Nanobody mutations against an arsenate reductase-like protein

A phenylalanine, placed where a helix gives way to a loop, marks the site studied here on the arsenate reductase-like protein of Spirochaeta thermophila. All structures were computed, and each mutation's effect on binding was predicted rather than measured.

Target: MVCIWRCEVNIIVYGTRKCRNTQKAIRFFKERRIPVQFFDLTERPFSPGEARKIAQALGNDVIDTESRLYRERLAFMEVSLEELLLEHPGALRTPVVREGTRITAGYVPEVWSSWFS

Starting nanobody: QVQLVESGGGLVQAGGSLRLSCAASGRTFDLDLMGWFRQAPGKEREFVAAISLRDGTTYYADSVKGRFTISRDNAKNTVYLQMNSLKPEDTAVYYCAAAEGISVGALRESAMDYWGQGTQVTVSS

A model of the two together, with the target as the first chain:
Amino acid sequence: MVCIWRCEVNIIVYGTRKCRNTQKAIRFFKERRIPVQFFDLTERPFSPGEARKIAQALGNDVIDTESRLYRERLAFMEVSLEELLLEHPGALRTPVVREGTRITAGYVPEVWSSWFS
Amino acid sequence: QVQLVESGGGLVQAGGSLRLSCAASGRTFDLDLMGWFRQAPGKEREFVAAISLRDGTTYYADSVKGRFTISRDNAKNTVYLQMNSLKPEDTAVYYCAAAEGISVGALRESAMDYWGQGTQVTVSS
């Protein structure tokens, strides 16, 4: 079968280089020869559009409630989930992994495997 | 549809200890967070400690860290607050509280869905 338009899978991994689970996610896709784009949250914040889509897809599941930033600060603040995504990425369950409209938080290789079956 | 009942309050000397219990009944399956607030005379109700029913993560107000320990017994839908090294400023009515989610701001008073009637703790000098 010959694909005459773009058929490539576009995986975006949002996280940080120091996050172990982010590293494992990038390796997961590379070992399976699936193209992956790494988005380093320490270098560039989410756009408002990205933050909105992630918040809509994941809700509170994107929050790392065990993180120090959440436990000591965000658990007591009156801010939106979108604001948390835009301004407080240290409290996110990284990696956030996106393929089109499908979005996950954390290291969930079983889910990613199902995307390519 | 969720009822919270506190017990274990009382009078204790400064430096002493008390253990508070909060039993939850009703539709407890949906609860994600349980914890304690307190209100001293003439003051607003303030957060003390909480525990996630999902993963056991604990949270403490700065004023009680190292002295109070929150824990749970999943089999009894009960949360405990072990209060050690008590001070007169710990004197308050202690309220059990619970929530059906863990969001941004989850430890604010306004985020709690259910409240107990409170139990008095008095610490004498």
């Amino acid at each position: 079968m010959v694909c005459i338009w773009r058929c490539e899978v576009n995986i975006i991994v949002y996280g940080t280089r120091k996050c172990r689970n982010t590293q494992k996610a990038i390796r997961f896709f590379k070992e399976r020869r699936i193209p992956v784009q790494f988005f380093d949250l320490t270098e560039r914040p989410f756009s408002p559009g990205e933050a909105r889509k992630i918040a809509q897809a994941l809700g509170n599941d994107v929050i790392d409630t065990e993180s120090r930033l959440y436990r000591e600060r965000l658990a007591f603040m009156e801010v939106s989930l979108e604001e948390l995504l835009l301004e407080h990425p240290g409290a996110l369950r990284t990696p956030v992994v996106r393929e089109g409209t499908r979005i996950t938080a954390g290291y969930v290789p079983e889910v990613w495997s199902s995307w390519f079956s | 549809q969720v009822q919270l009942v506190e017990s274990g309050g009382g009078l204790v000397q400064a430096g002493g200890s008390l253990r508070l219990s909060c039993a939850a009944s009703g539709r407890t399956f949906d609860l994600d967070l349980m914890g304690w607030f307190r209100q001293a005379p003439g003051k607003e109700r303030e957060f003390v400690a909480a525990i996630s029913l999902r993963d056991g993560t604990t949270y403490y107000a700065d004023s009680v860290k190292g002295r109070f320990t929150i824990s749970r017994d999943n089999a009894k839908n009960t949360v405990y607050l072990q209060m050690n090294s008590l001070k007169p400023e710990d004197t308050a009515v202690y309220y059990c509280a619970a929530a059906e989610g863990i969001s941004v701001g989850a430890l604010r008073e306004s985020a709690m869905d259910y409240w107990g009637q409170g139990t008095q703790v008095t610490v004498s000098s």

Numbering is sequential along each chain, without an antibody scheme. Initially, the nanobody's CDR2 loop met target residues T65, E66, Y70 and R71, while CDR3 ran from T65 and Y70 past F76 to V79 and neighboring leucines. All mutations were in the nanobody, each step building on the best design so far.

The first step, D55Q/T57R/Y59F in CDR2, scored below the starting design. Q55 removed a like-charge pairing with target E66, and R57 formed a salt bridge to it. F59 still lay against target Y70 and R71 but lacked the hydroxyl that had bonded to the T65 backbone. The better charge match evidently did not offset the other changes.

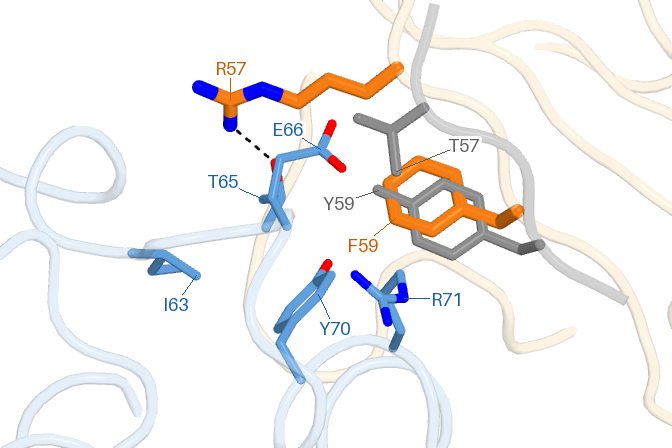
T57R and Y59F near target T65, E66, Y70 and R71, with old side chains gray, new ones orange and target residues blue. Dashes in these pictures mark polar contacts in a single prediction; the text follows the consensus of the predictions, so the two can differ.

I102E/S103M in CDR3 was predicted to bind far worse, and the model could not place it reliably. I102 had rested on target T65 and Y70, and S103 had made a backbone hydrogen bond to Y70. A charge may suit that partly nonpolar surface poorly, although the mutations were not separated.

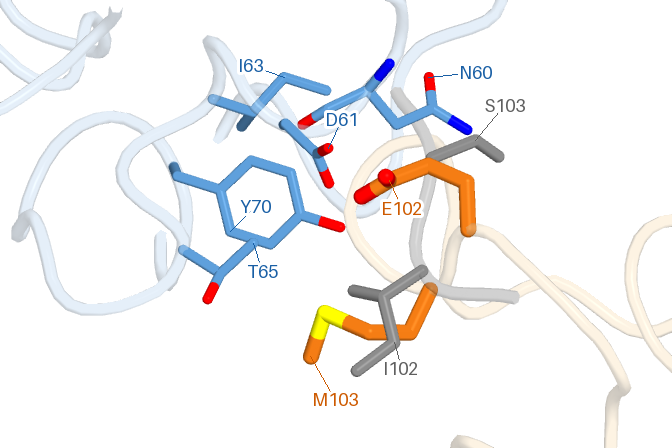
I102E and S103M, overlaid on the earlier pose, near target N60, T65 and Y70.

D55E/Y59W gave a predicted gain and became the best design so far. The longer E55 hydrogen-bonded to target T65 and lay against E66 despite their shared charge. W59 gave up the T65 bond but covered F76 as well as Y70 and R71, and bonded to the R71 backbone. Nanobody T57 now hydrogen-bonded to E66, while T58 lost its bond to R71. Greater reach at both mutated positions plausibly helped.

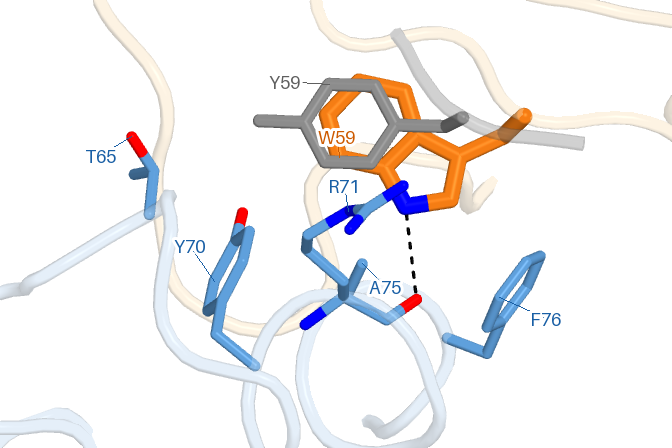
Y59W beside target Y70, R71, A75 and F76.

V104P/G105R/L107V scored far below that design, with no dependable binding mode. V104 had touched target V79, L81 and L84, G105 had paired its backbone with L74 and M77, and L107 had bonded to A75 and covered F76. Proline's rigidity or a bulky replacement for glycine could have disrupted this close fit.

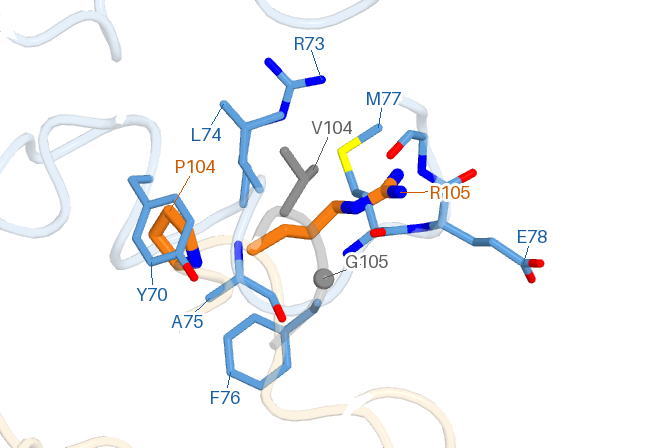
V104P and G105R, overlaid on the earlier pose, near target L74, M77 and V79.

T58Q/R108W was much less likely to bind, by the model, and its placement was uncertain. T58 had no stable contact, whereas R108 had lain along target F76, M77 and E78 and formed a salt bridge with E78. Tryptophan cannot supply that charge, making it the likelier cause.

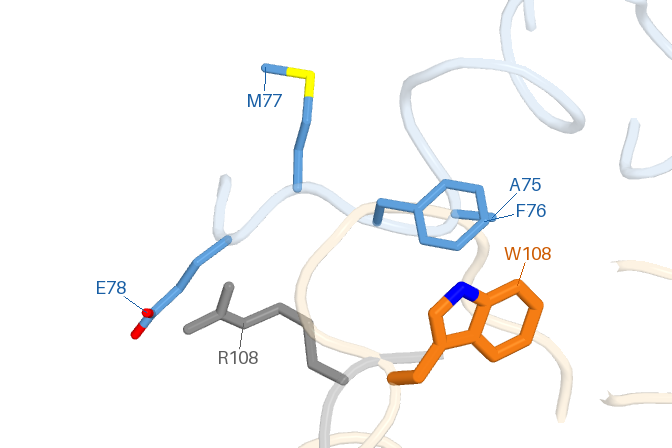
R108W, overlaid on the earlier pose, near target F76, M77 and E78.

R54F/V104S/R108Q produced a large predicted loss and no trustworthy complex. R54 had made no lasting contact. Serine offered less surface for target V79 and the leucines, and neutral glutamine could not form the E78 salt bridge, so either might have contributed.

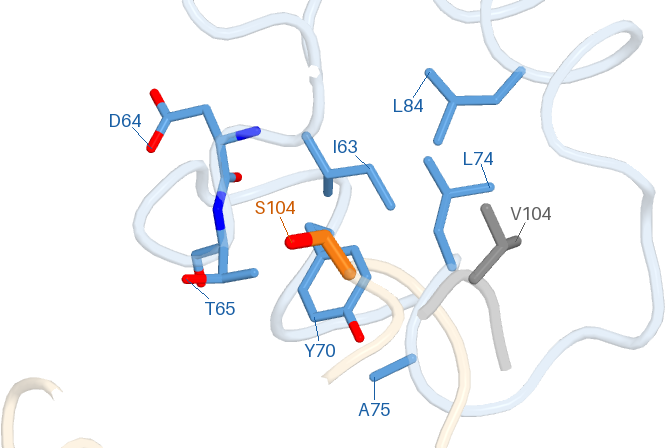
V104S, overlaid on the earlier pose, near target Y70, L74 and L84.

W59Y/R108H was predicted to be very harmful, leaving the binding mode unresolved. Tyrosine at 59 had supported an interface in the starting design, so suspicion fell mainly on histidine, which is shorter than arginine and mostly uncharged, a weak partner for target E78.

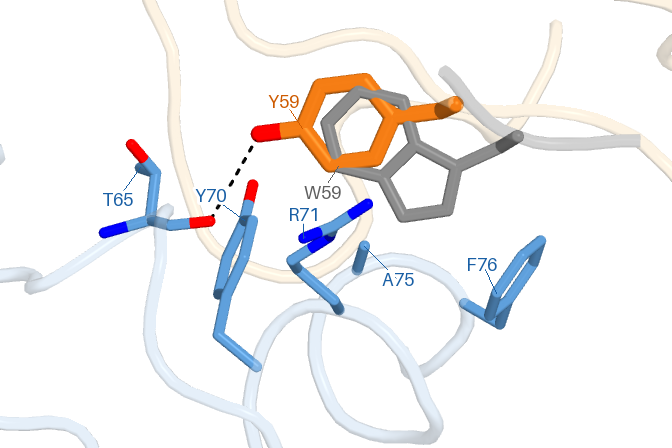
W59Y beside target Y70, R71 and F76.

V104Y/A106L also scored far below the best design so far and could not be positioned with confidence. Both mutations added bulk where CDR3 hugged the target, with V104 against V79 and the A106 backbone bonded to A75. Crowding was a reasonable explanation.

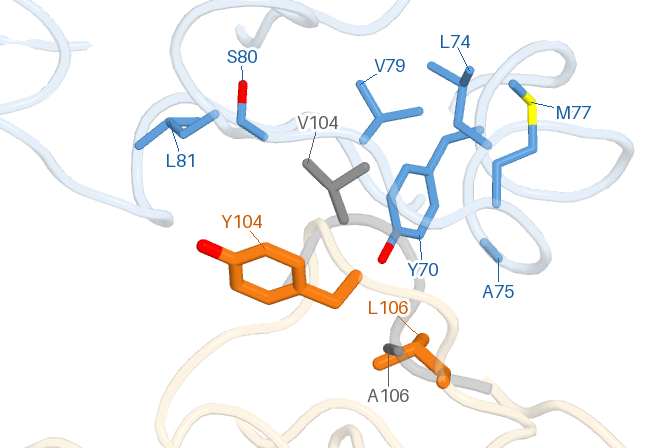
V104Y and A106L near target L74, A75, V79 and L81.

With S103E/G105I, predicted binding was far worse and no reliable arrangement emerged. Both original residues had made backbone hydrogen bonds, S103 to target Y70 and G105 to L74 and M77. Such bonds need the right loop shape, which a branched side chain replacing glycine may have prevented.

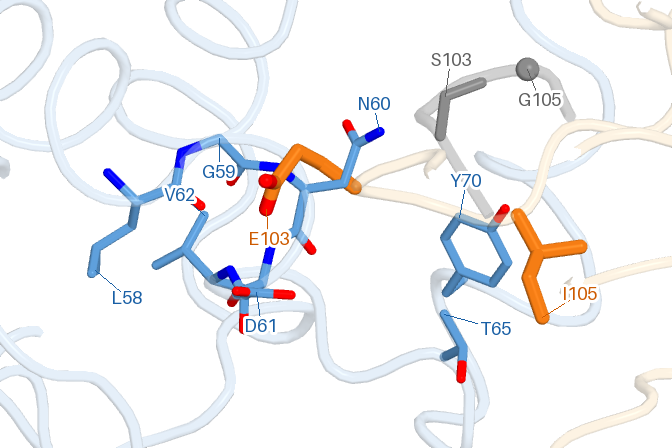
S103E and G105I, overlaid on the earlier pose, near target N60, D61, T65 and Y70.

R54I/E55D was predicted to bind worse. Neither residue at 54 touched the target steadily. The shorter D55 lost the hydrogen bond to target T65 and the packing against E66 while keeping the charge repulsion, and nanobody T57 lost its E66 bond. This suggested that glutamate's length was useful.

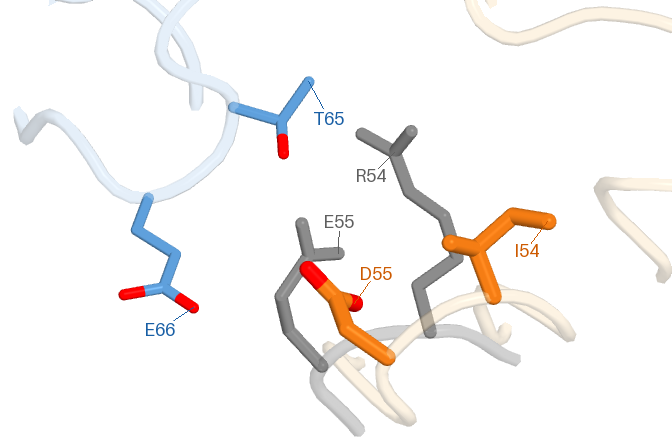
R54I and E55D near target T65 and E66.

S52I/G101S/V104T scored above the best design so far and replaced it. I52 only grazed target T65, but S101 added a hydrogen bond to N60. T104, shaped like valine but carrying a hydroxyl, stayed against V79 and bonded to its backbone, while leaving L81 and L84. Nanobody W59 reached A75, F47 and R108 came off F76, and T57 lost its E66 bond. The new hydrogen bonds may have outweighed these losses, though no mutation was tested alone.

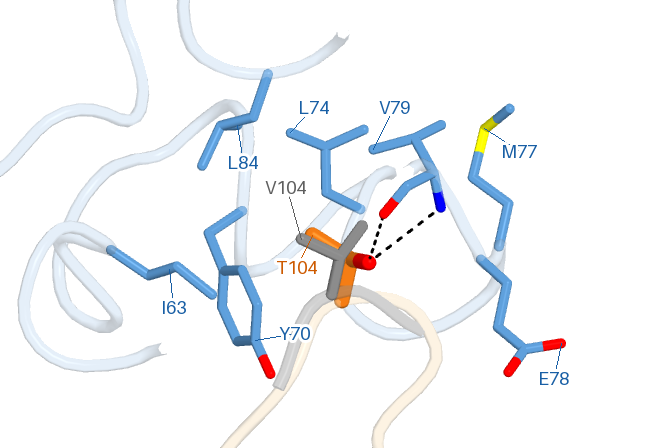
V104T among target L74, M77, V79 and L84.

T104R/R108K brought a predicted loss. R104 lay against target E78 instead of bonding to V79, and K108 merely brushed F76, without the E78 salt bridge. In CDR2, R54 gained bonds to target N60 and D61, but W59 left F76 and E55 moved from E66 toward another acid, D64. Positive charge alone apparently could not replace R108 in this setting.

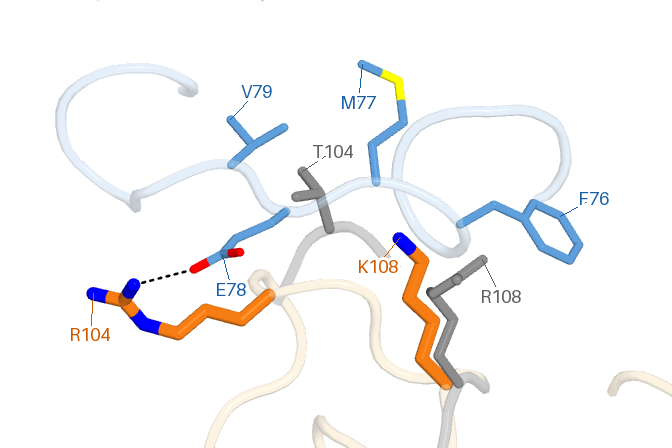
T104R and R108K, with the old nanobody overlaid on the new pose, near target F76, E78 and V79.

E55N/W59E was far less likely to bind, by the model, despite new polar contacts. N55 hydrogen-bonded to target E66 rather than T65, and E59 formed a salt bridge with R71. However, tryptophan's cover of Y70, A75 and F76 disappeared, as did its R71 backbone bond. Nanobody F47 and R108 returned to F76, and I102 replaced S101 in bonding to N60. Losing the broad aromatic surface was probably the main cost.

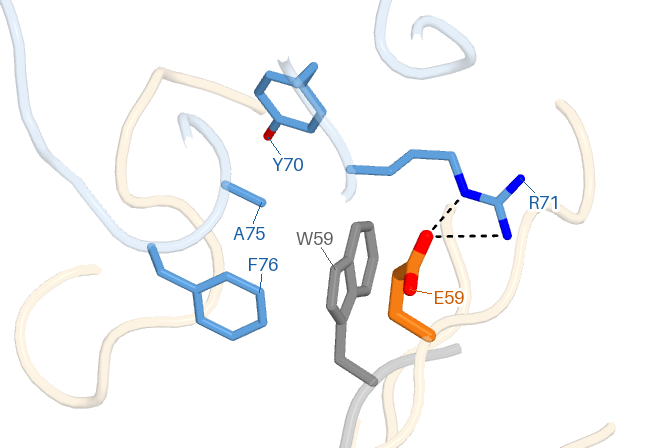
W59E beside target Y70, R71, A75 and F76.

G105F/A106L scored far below the best design so far and yielded no credible placement. Large side chains replaced small ones whose backbones had paired with target L74, A75 and M77, again suggesting little room there.

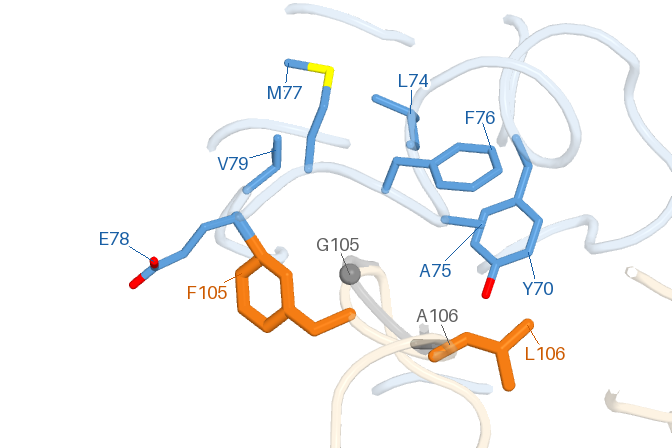
G105F and A106L near target L74, A75, F76 and M77.

A large predicted loss followed I102Y/T104I/R108G, for which the model settled on no clear complex. Tyrosine enlarged the residue facing target T65 and Y70, isoleucine lacked a hydroxyl for the V79 backbone, and glycine removed the side chain paired with E78. Their separate costs remained unknown.

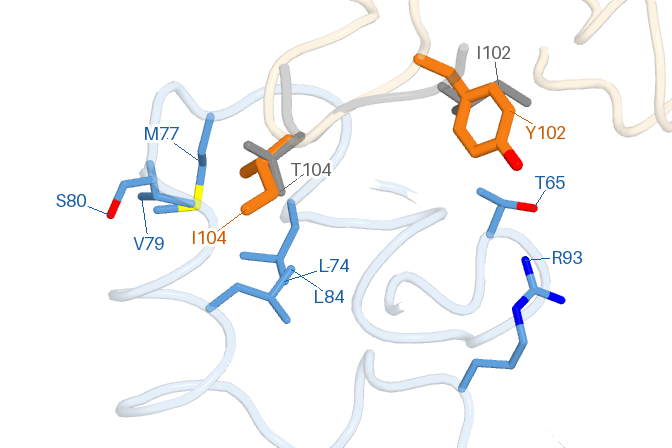
I102Y and T104I near target T65, L74, V79 and L84.

D32K/S110R was predicted to be helpful and was kept. Position 32 in CDR1 had no steady contact before or after. In CDR3, S110 had scarcely reached target E78, whereas R110 lay against it and joined R108 in salt-bridging it. That was the likelier source of the gain, although K32 also made the nanobody more positive near an acidic site.

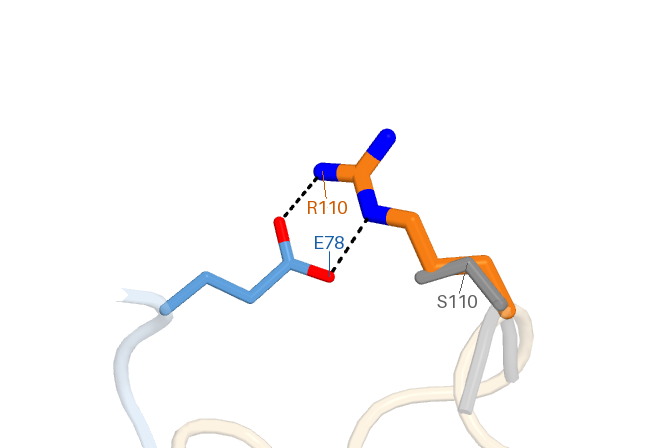
S110R beside target E78.

This design was the best overall. It carried D32K/S52I/D55E/Y59W/G101S/V104T/S110R, scored far above the start and had a confidently predicted interface.

Final nanobody: QVQLVESGGGLVQAGGSLRLSCAASGRTFDLKLMGWFRQAPGKEREFVAAIILREGTTWYADSVKGRFTISRDNAKNTVYLQMNSLKPEDTAVYYCAAAESISTGALRERAMDYWGQGTQVTVSS

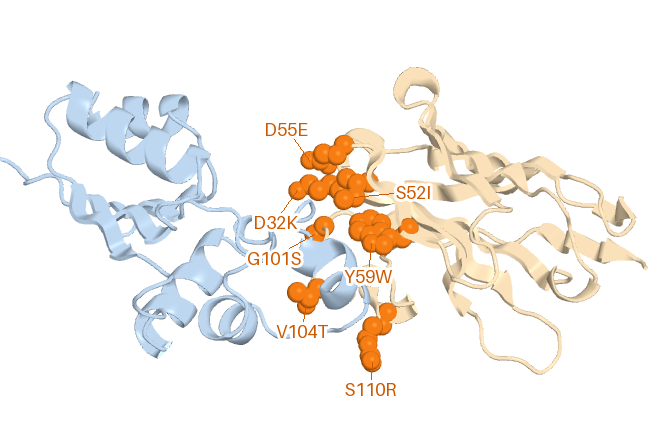
The final complex, with the target pale blue, the nanobody pale orange and side chains that differ from the start as orange spheres.

For this target, the predictions favored a CDR3 whose backbone at 105 to 107 pairs with target L74, A75 and M77, with glycine at 105, alanine at 106 and leucine at 107 against F76. They favored I102 and S103 beside target Y70, a small hydrogen-bonding residue at 101 for N60, threonine at 104 for V79, and arginines at 108 and 110 for E78. In CDR2, the preferred residues were tryptophan at 59, spanning target Y70, R71, A75 and F76, and glutamate at 55 against E66. Since mutations always came in groups, these individual preferences are inferences. The predictions argued against bulk at 104 to 106, replacing R108, and trading the aromatic ring at 59 for a salt bridge.